Mutating a nanobody against tautomerase PptA

The target is tautomerase PptA from Thermodesulfobacteriota: MSNKGFSRREFMVKGTIGLGLAVTFELSGLGGAVNARAVKALAAEAAKERIMPHVSVMLWPGRSEEDKKRLAEAITEDVVRITGASPASVSVSIEDVPSDEWKERVYDPEVRDKADLLYKKPGYSM

The starting nanobody, numbered sequentially along its chain: QVQLVESGGGLVQPGRSLRLSCAASGYTISSNYAAWYRQAPGKQRELVASIFSTGTIYYADSVKGRFTISRDNGKNTVYLQMNSLKPEDTAVYYCNVDLGKYWGQGTQVTVSS

The two are predicted to dock like this:
Amino acid sequence: MSNKGFSRREFMVKGTIGLGLAVTFELSGLGGAVNARAVKALAAEAAKERIMPHVSVMLWPGRSEEDKKRLAEAITEDVVRITGASPASVSVSIEDVPSDEWKERVYDPEVRDKADLLYKKPGYSM
Amino acid sequence: QVQLVESGGGLVQPGRSLRLSCAASGYTISSNYAAWYRQAPGKQRELVASIFSTGTIYYADSVKGRFTISRDNGKNTVYLQMNSLKPEDTAVYYCNVDLGKYWGQGTQVTVSS
């Protein structure tokens, strides 16, 4: 299996991020900075508590356990940094899928059929 | 084969400090994820602090500004410096490495007057 098997085109990430309840009351009163800071702090706390991200990674076989662990950590760090989720709320699965099963098990159900959900599209089609 | 040994817990008065250590064998601390969790009686285990392979650090809001996670690659050890301790910090503290795979047996921290 050549190194071309770990291209972004053959690598799929499936993420689910649950956002916390939005702040339910409008800002009012004087000096919006104080009220905005309190509302922002409450919203950030609520979002952190309600974010339960799971990232499913499917790839062709051939990656070492060390590479998979490094990938899982990097994904976790990015999710935490960008969404504010606690590292404890993040889960990452990594599943090897044989290349001759890729179309049926991954491409069709997760890429083709979910095109509206793709935030990064592949440069290939099957 | 992987062993994590926590130490540094104890009974202290509020406002005092403790430094927890997690010494690893069979696992290299440097360039790898490590975390401290705690569990109070009757509560779920909760994350206190994490340090990523990149050096990026995360703290729970309840400890931010009071606790500091660090590591000493020469001693293959992860630390938790706990300052300004409060009764609410009373718990068993656990070291965790390898993204949730390996856990120590815990060290008790009791903050009480």
């Amino acid at each position: 299996m050549s190194n071309k098997g770990f291209s972004r085109r053959e690598f799929m990430v499936k993420g689910t991020i649950g956002l916390g309840l939005a702040v339910t009351f409008e800002l009012s009163g004087l000096g919006g900075a104080v009220n905005a800071r309190a509302v922002k702090a409450l919203a950030a706390e609520a979002a952190k508590e309600r974010i339960m991200p799971h990232v499913s990674v499917m790839l062709w076989p051939g990656r070492s356990e060390e590479d998979k662990k490094r990938l899982a950590e990097a994904i976790t760090e990015d999710v935490v940094r960008i969404t504010g989720a606690s590292p404890a709320s993040v889960s990452v699965s990594i599943e090897d899928v044989p290349s001759d099963e890729w179309k049926e098990r991954v491409y069709d159900p997760e890429v083709r059929d979910k095109a509206d959900l793709l935030y990064k599209k592949p440069g290939y089609s099957m | 084969q992987v062993q994590l040994v926590e130490s540094g817990g104890g009974l202290v008065q509020p406002g005092r400090s403790l430094r927890l250590s997690c010494a690893a064998s069979g696992y290299t601390i440097s360039s790898n994820y490590a975390a401290w969790y705690r569990q109070a009686p009757g509560k779920q285990r909760e994350l206190v602090a994490s340090i990523f392979s990149t050096g990026t650090i995360y703290y729970a809001d309840s400890v931010k500004g009071r606790f500091t996670i660090s590591r000493d690659n020469g001693k293959n050890t992860v630390y938790l410096q706990m300052n300004s301790l409060k009764p609410e910090d009373t718990a068993v503290y656990y070291c965790n490495v390898d993204l949730g795979k390996y856990w120590g047996q815990g060290t008790q921290v009791t903050v009480s007057s």

All structures here are modeled, and every effect on binding is a prediction rather than a measurement.

The first mutant combines T56N in the nanobody's CDR2 with D98Y and L99D in CDR3, and it is predicted to bind worse than the starting sequence. N56 keeps the hydrogen bond to target E77, but Y98 cannot form the salt bridge that D98 makes with target K69. D99 also loses the contact L99 has with target E73, another acid. The CDR3 losses are plausible causes, though the substitutions are not tested separately.

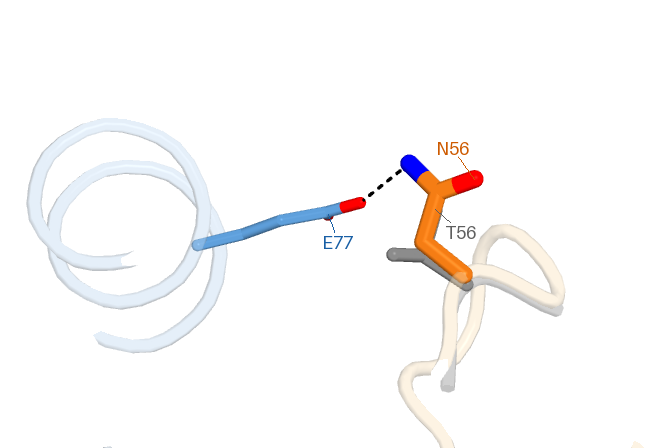
T56N beside target E77, with the old side chain in gray, the new one in orange and the target's residues in blue. Dashes in these pictures mark polar contacts in a single prediction; the text goes by what most predictions agree on, which may be fewer bonds.

With F52Y and Y58L in CDR2 and D98W in CDR3, predicted affinity is far lower, and the model finds no reliable placement for the nanobody. In the parent sequence, F52 lies against target E73, T76, E77 and P87, while Y58 rests on target S86 and P87. Altering both rings and removing the D98 salt bridge disturbs much of the interface at once, so no single substitution can be blamed.

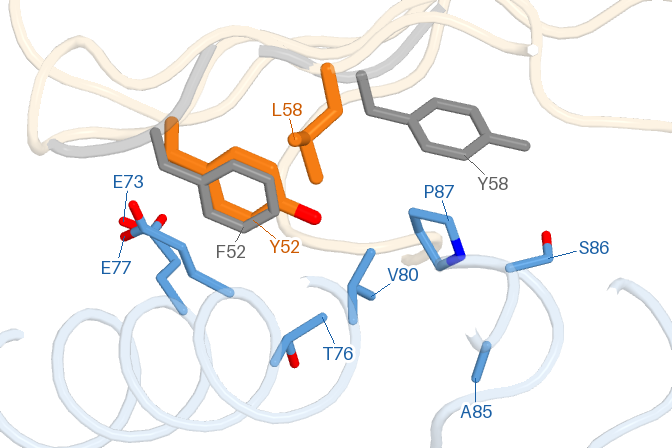
F52Y and Y58L with target E73, T76, E77, V80 and A85 to P87.

A mutant carrying N32Y in CDR1, along with F52K and S53Y, is also much less likely to bind, by the model, and its position on the target is uncertain. Nanobody N32 has no stable contact to lose, but S53 hydrogen bonds to target E73 through both backbone and side chain. Lysine at 52 might seem to suit the nearby glutamates, yet it gives up the broad, flat face of phenylalanine.

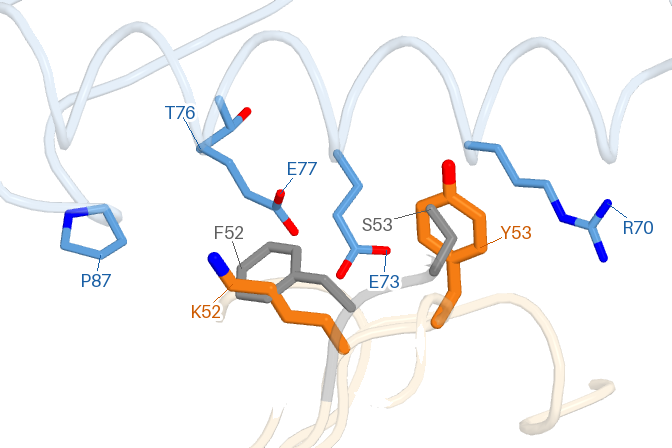
F52K and S53Y with target R70, E73, T76, E77 and P87.

Together, F52L, T54S and D98A are expected to hurt badly. Again there is no trustworthy complex to inspect. Serine retains a hydroxyl like the one T54 offers target E77, so suspicion falls more on the smaller side chain at 52 and the missing charge at 98.

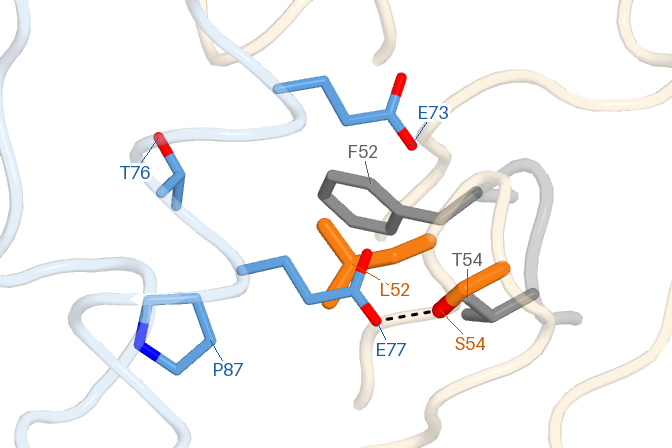
F52L and T54S with target E73, T76, E77 and P87.

Combining S31K in CDR1 with T54S and T56Y gives higher predicted affinity, and this mutant becomes the parent sequence. The nanobody shifts on the target. Y56 trades threonine's hydrogen bond to target E77 for packing against E77 and R81, S54 keeps its own hydrogen bond to E77, and nanobody Y58 now reaches target V80. Position 31 makes no lasting contact before or after. Tyrosine is a plausible contributor, since a ring can lie along the carbon stems of glutamate and arginine, but the gain belongs to the set.

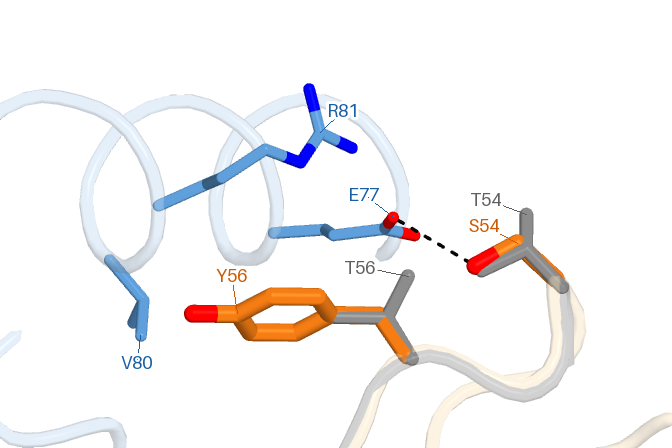
T56Y and T54S with target E77, V80 and R81, the old binder overlaid on the new pose.

S50T, in CDR2, is expected to help, and it is carried into the parent sequence too. Serine only grazes target P87, whereas threonine sits against it. The added methyl group probably fills a small gap beside the nonpolar proline ring. Farther off, nanobody L99 gains contact with target K69.

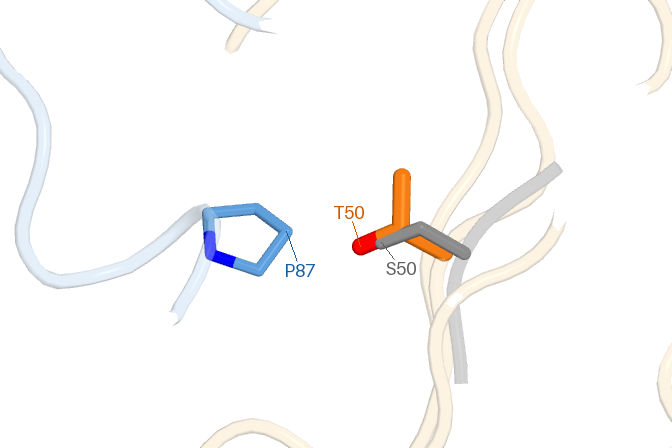
S50T beside target P87.

The S53K mutant is predicted to bind worse. The backbone hydrogen bond to target E73 survives, but the one from the serine hydroxyl is gone, and lysine forms no salt bridge to replace it. A short, well-placed donor seems to be worth more here than an opposite charge on a long, flexible chain.

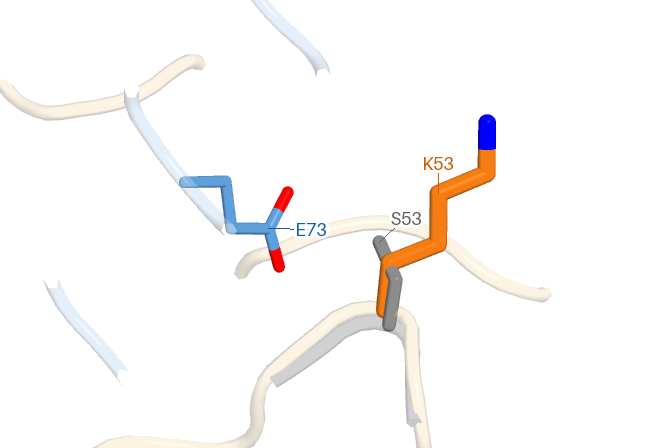
S53K beside target E73.

Predicted affinity falls steeply with F52P, S53R and Y58R, which leave the model without a dependable binding arrangement. The mutant loses the S53 hydroxyl and both rings that cover target P87, including the tyrosine that also meets target V80 and S86. Proline may further distort the backbone of CDR2.

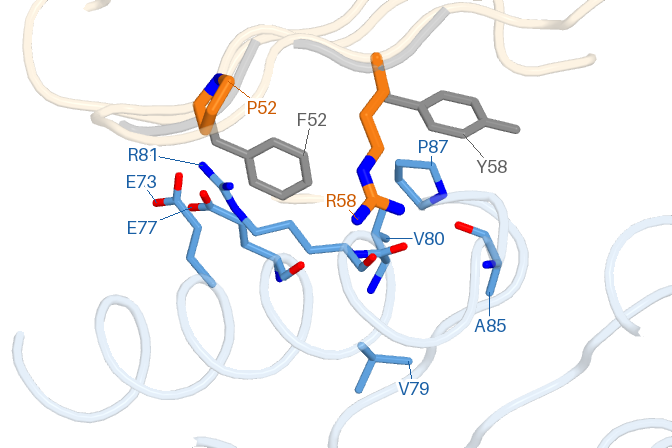
Y58R and F52P with target E73, E77, V79 to R81, A85 and P87, the mutant overlaid on the parent's pose.

Y56K makes the nanobody less likely to bind, by the model. Lysine still leans on target E77, but it forms no salt bridge there and loses the contact with target R81, whose positive charge it shares. As a lone substitution, this supports the idea that the tyrosine's reach across both residues matters.

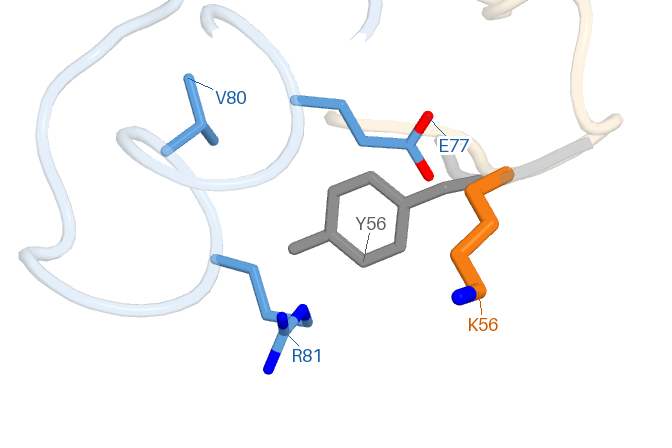
Y56K with target E77, V80 and R81.

S54H is expected to hurt. The serine hydrogen bonds to target E77, while histidine only brushes it, and nanobody L99 loses touch with target K69. Histidine can donate hydrogen bonds, but its bulkier ring probably cannot put a donor where the small hydroxyl sits.

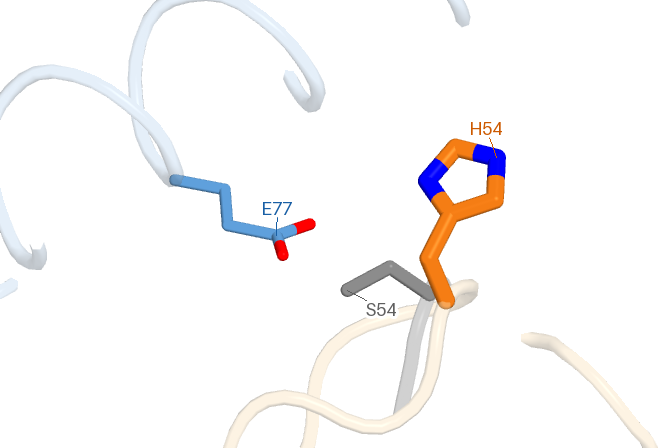
S54H beside target E77, the old binder overlaid on the new pose.

On its own, F52I lowers predicted affinity sharply, and the model can no longer place the nanobody with confidence. Isoleucine is hydrophobic too, so that property is evidently not enough. Its short, branched shape probably cannot span the surface from target E73, T76 and E77 across to P87 as phenylalanine does.

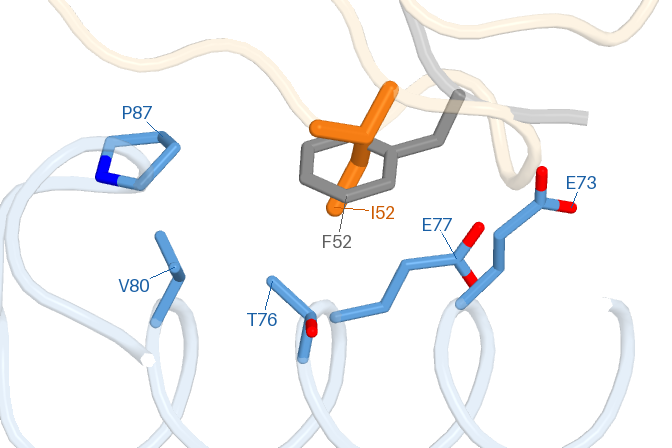
F52I with target E73, T76, E77, V80 and P87.

Y33W, in CDR1, leaves predicted affinity about the same, and the parent sequence keeps its tyrosine. Either ring rests against target E73, so the larger one finds no new partner. Nanobody framework residue D61 comes near the similarly charged target E45, with no evident net cost.

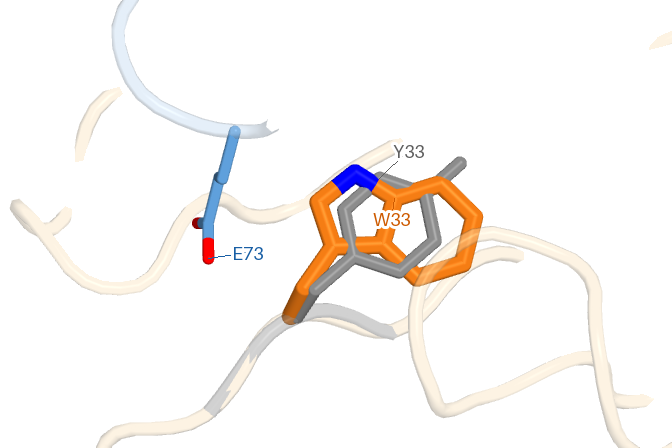
Y33W beside target E73, the old binder overlaid on the new pose.

With Y56D, the nanobody is predicted to bind worse. Aspartate still touches target E77, but it brings a negative charge next to that acid and no longer contacts target R81. Repulsion may contribute, though lysine also fares worse here, and the loss the two share is the packing against R81.

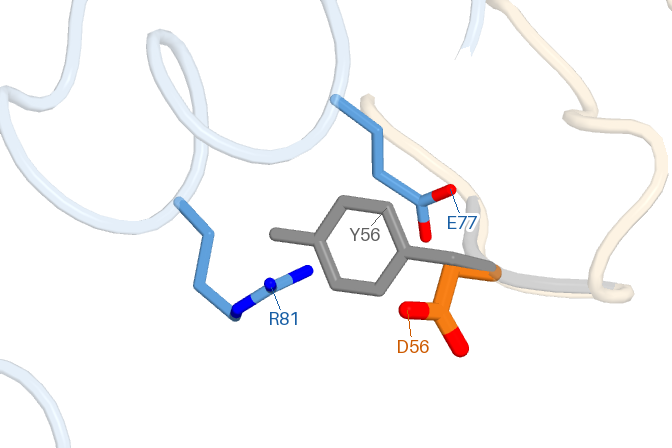
Y56D with target E77 and R81, the old binder overlaid on the new pose.

Predicted affinity is lower for K31G, T50S and Y56T together. Position 31 remains out of steady contact. S50 only skims target P87, and T56 regains its hydrogen bond to target E77 but gives up R81. Nanobody L99 also leaves target K69, and D61 approaches target E45. The mutant undoes S50T and T56Y, and the result fits the view that their extra packing is useful.

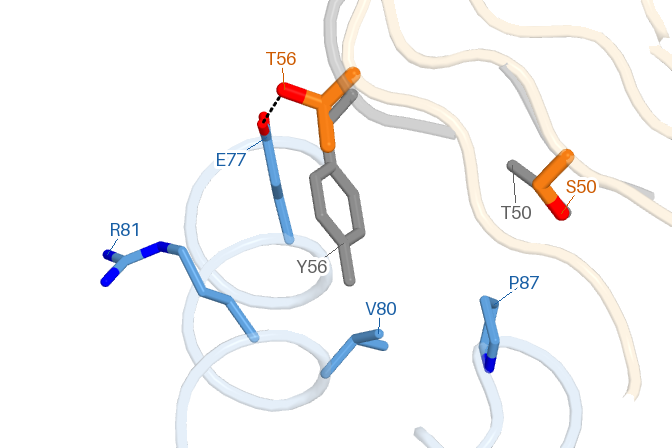
Y56T and T50S with target E77, V80, R81 and P87.

The combination of Y33G, F52M and S53A is expected to hurt, although the model still places this mutant on the target. Of the phenylalanine's partners, M52 keeps only target E77. G33 and A53 hydrogen bond to target E73 through their backbones, but the ring at 33 and hydroxyl at 53 are gone. A new hydrogen bond from nanobody N32 to target E73 and a salt bridge from D61 to target K48 apparently do not compensate.

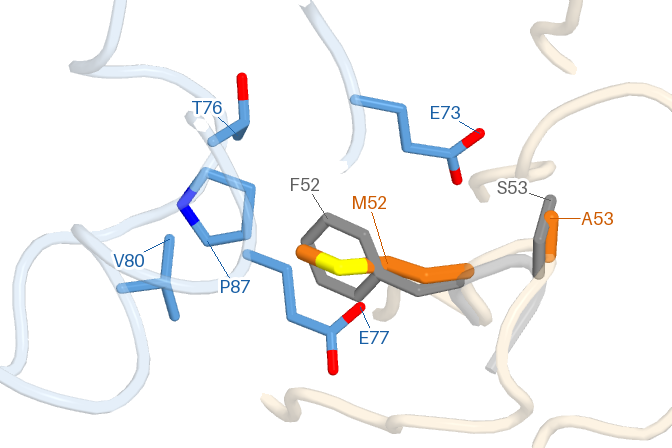
F52M and S53A with target E73, T76, E77, V80 and P87.

A mutant with F52V, Y56E and Y58R is predicted to bind far worse, with no convincing docked structure. It removes aromatic rings throughout CDR2 and puts an acid at the position facing target E77. Valine resembles the isoleucine that is so costly at 52 and might be enough to explain the drop, but the shares cannot be separated.

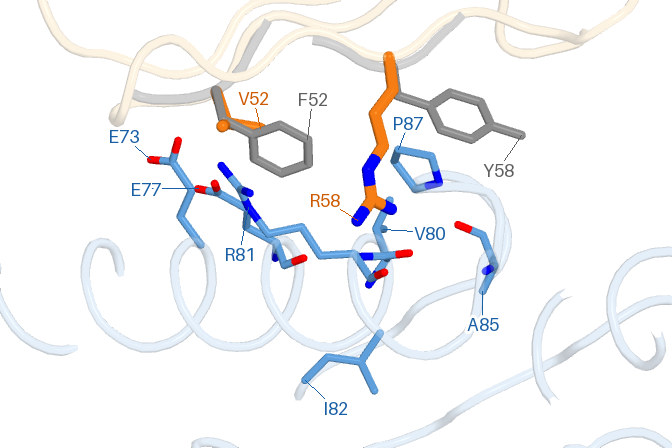
Y58R and F52V with target E73, E77, V80 to I82, A85 and P87, the mutant overlaid on the parent's pose.

The best design carries S31K, S50T, T54S and T56Y. It is predicted to bind far better than the starting nanobody, and its modeled interface is moderately confident.

Its sequence is: QVQLVESGGGLVQPGRSLRLSCAASGYTISKNYAAWYRQAPGKQRELVATIFSSGYIYYADSVKGRFTISRDNGKNTVYLQMNSLKPEDTAVYYCNVDLGKYWGQGTQVTVSS

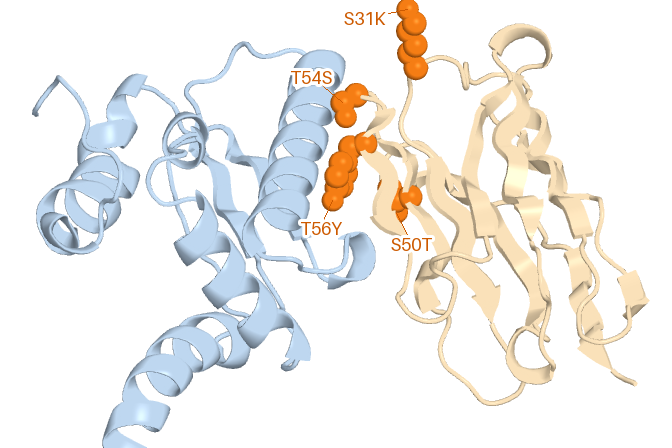
The final complex, with the target in pale blue, the nanobody in pale orange and side chains that differ from the start as orange spheres.

Against this target, the predictions favor a CDR2 that lays aromatic rings over the helical surface from E73 to R81 and over nearby P87. Nanobody F52 is central: every mutant that replaces it fares worse, although only isoleucine is tested alone. Tyrosine is favored at 56, where it spans target E77 and R81, and threonine at 50, against target P87. Y58 covers target V80, S86 and P87 and looks worth keeping, though it changes only alongside F52. At 53 and 54, the model favors small hydroxyl side chains that hydrogen bond to target E73 and E77.

Around this core, position 33 accepts tyrosine or tryptophan against target E73. Nanobody D98 pairs with target K69 and L99 contacts K69 and E73, but the evidence for both comes from combined substitutions. Framework Y37 and L47 meet the target around A88 and are untested, as is nanobody K101, which sits near the like charge of target K69.

The predictions argue against losing the ring at 52, replacing the serines at 53 and 54 with bulkier residues, and putting either charge at 56. The site is rich in glutamate, yet lysine at 53 or 56 lowers predicted affinity, so close packing and short polar side chains appear to serve it better than added positive charge.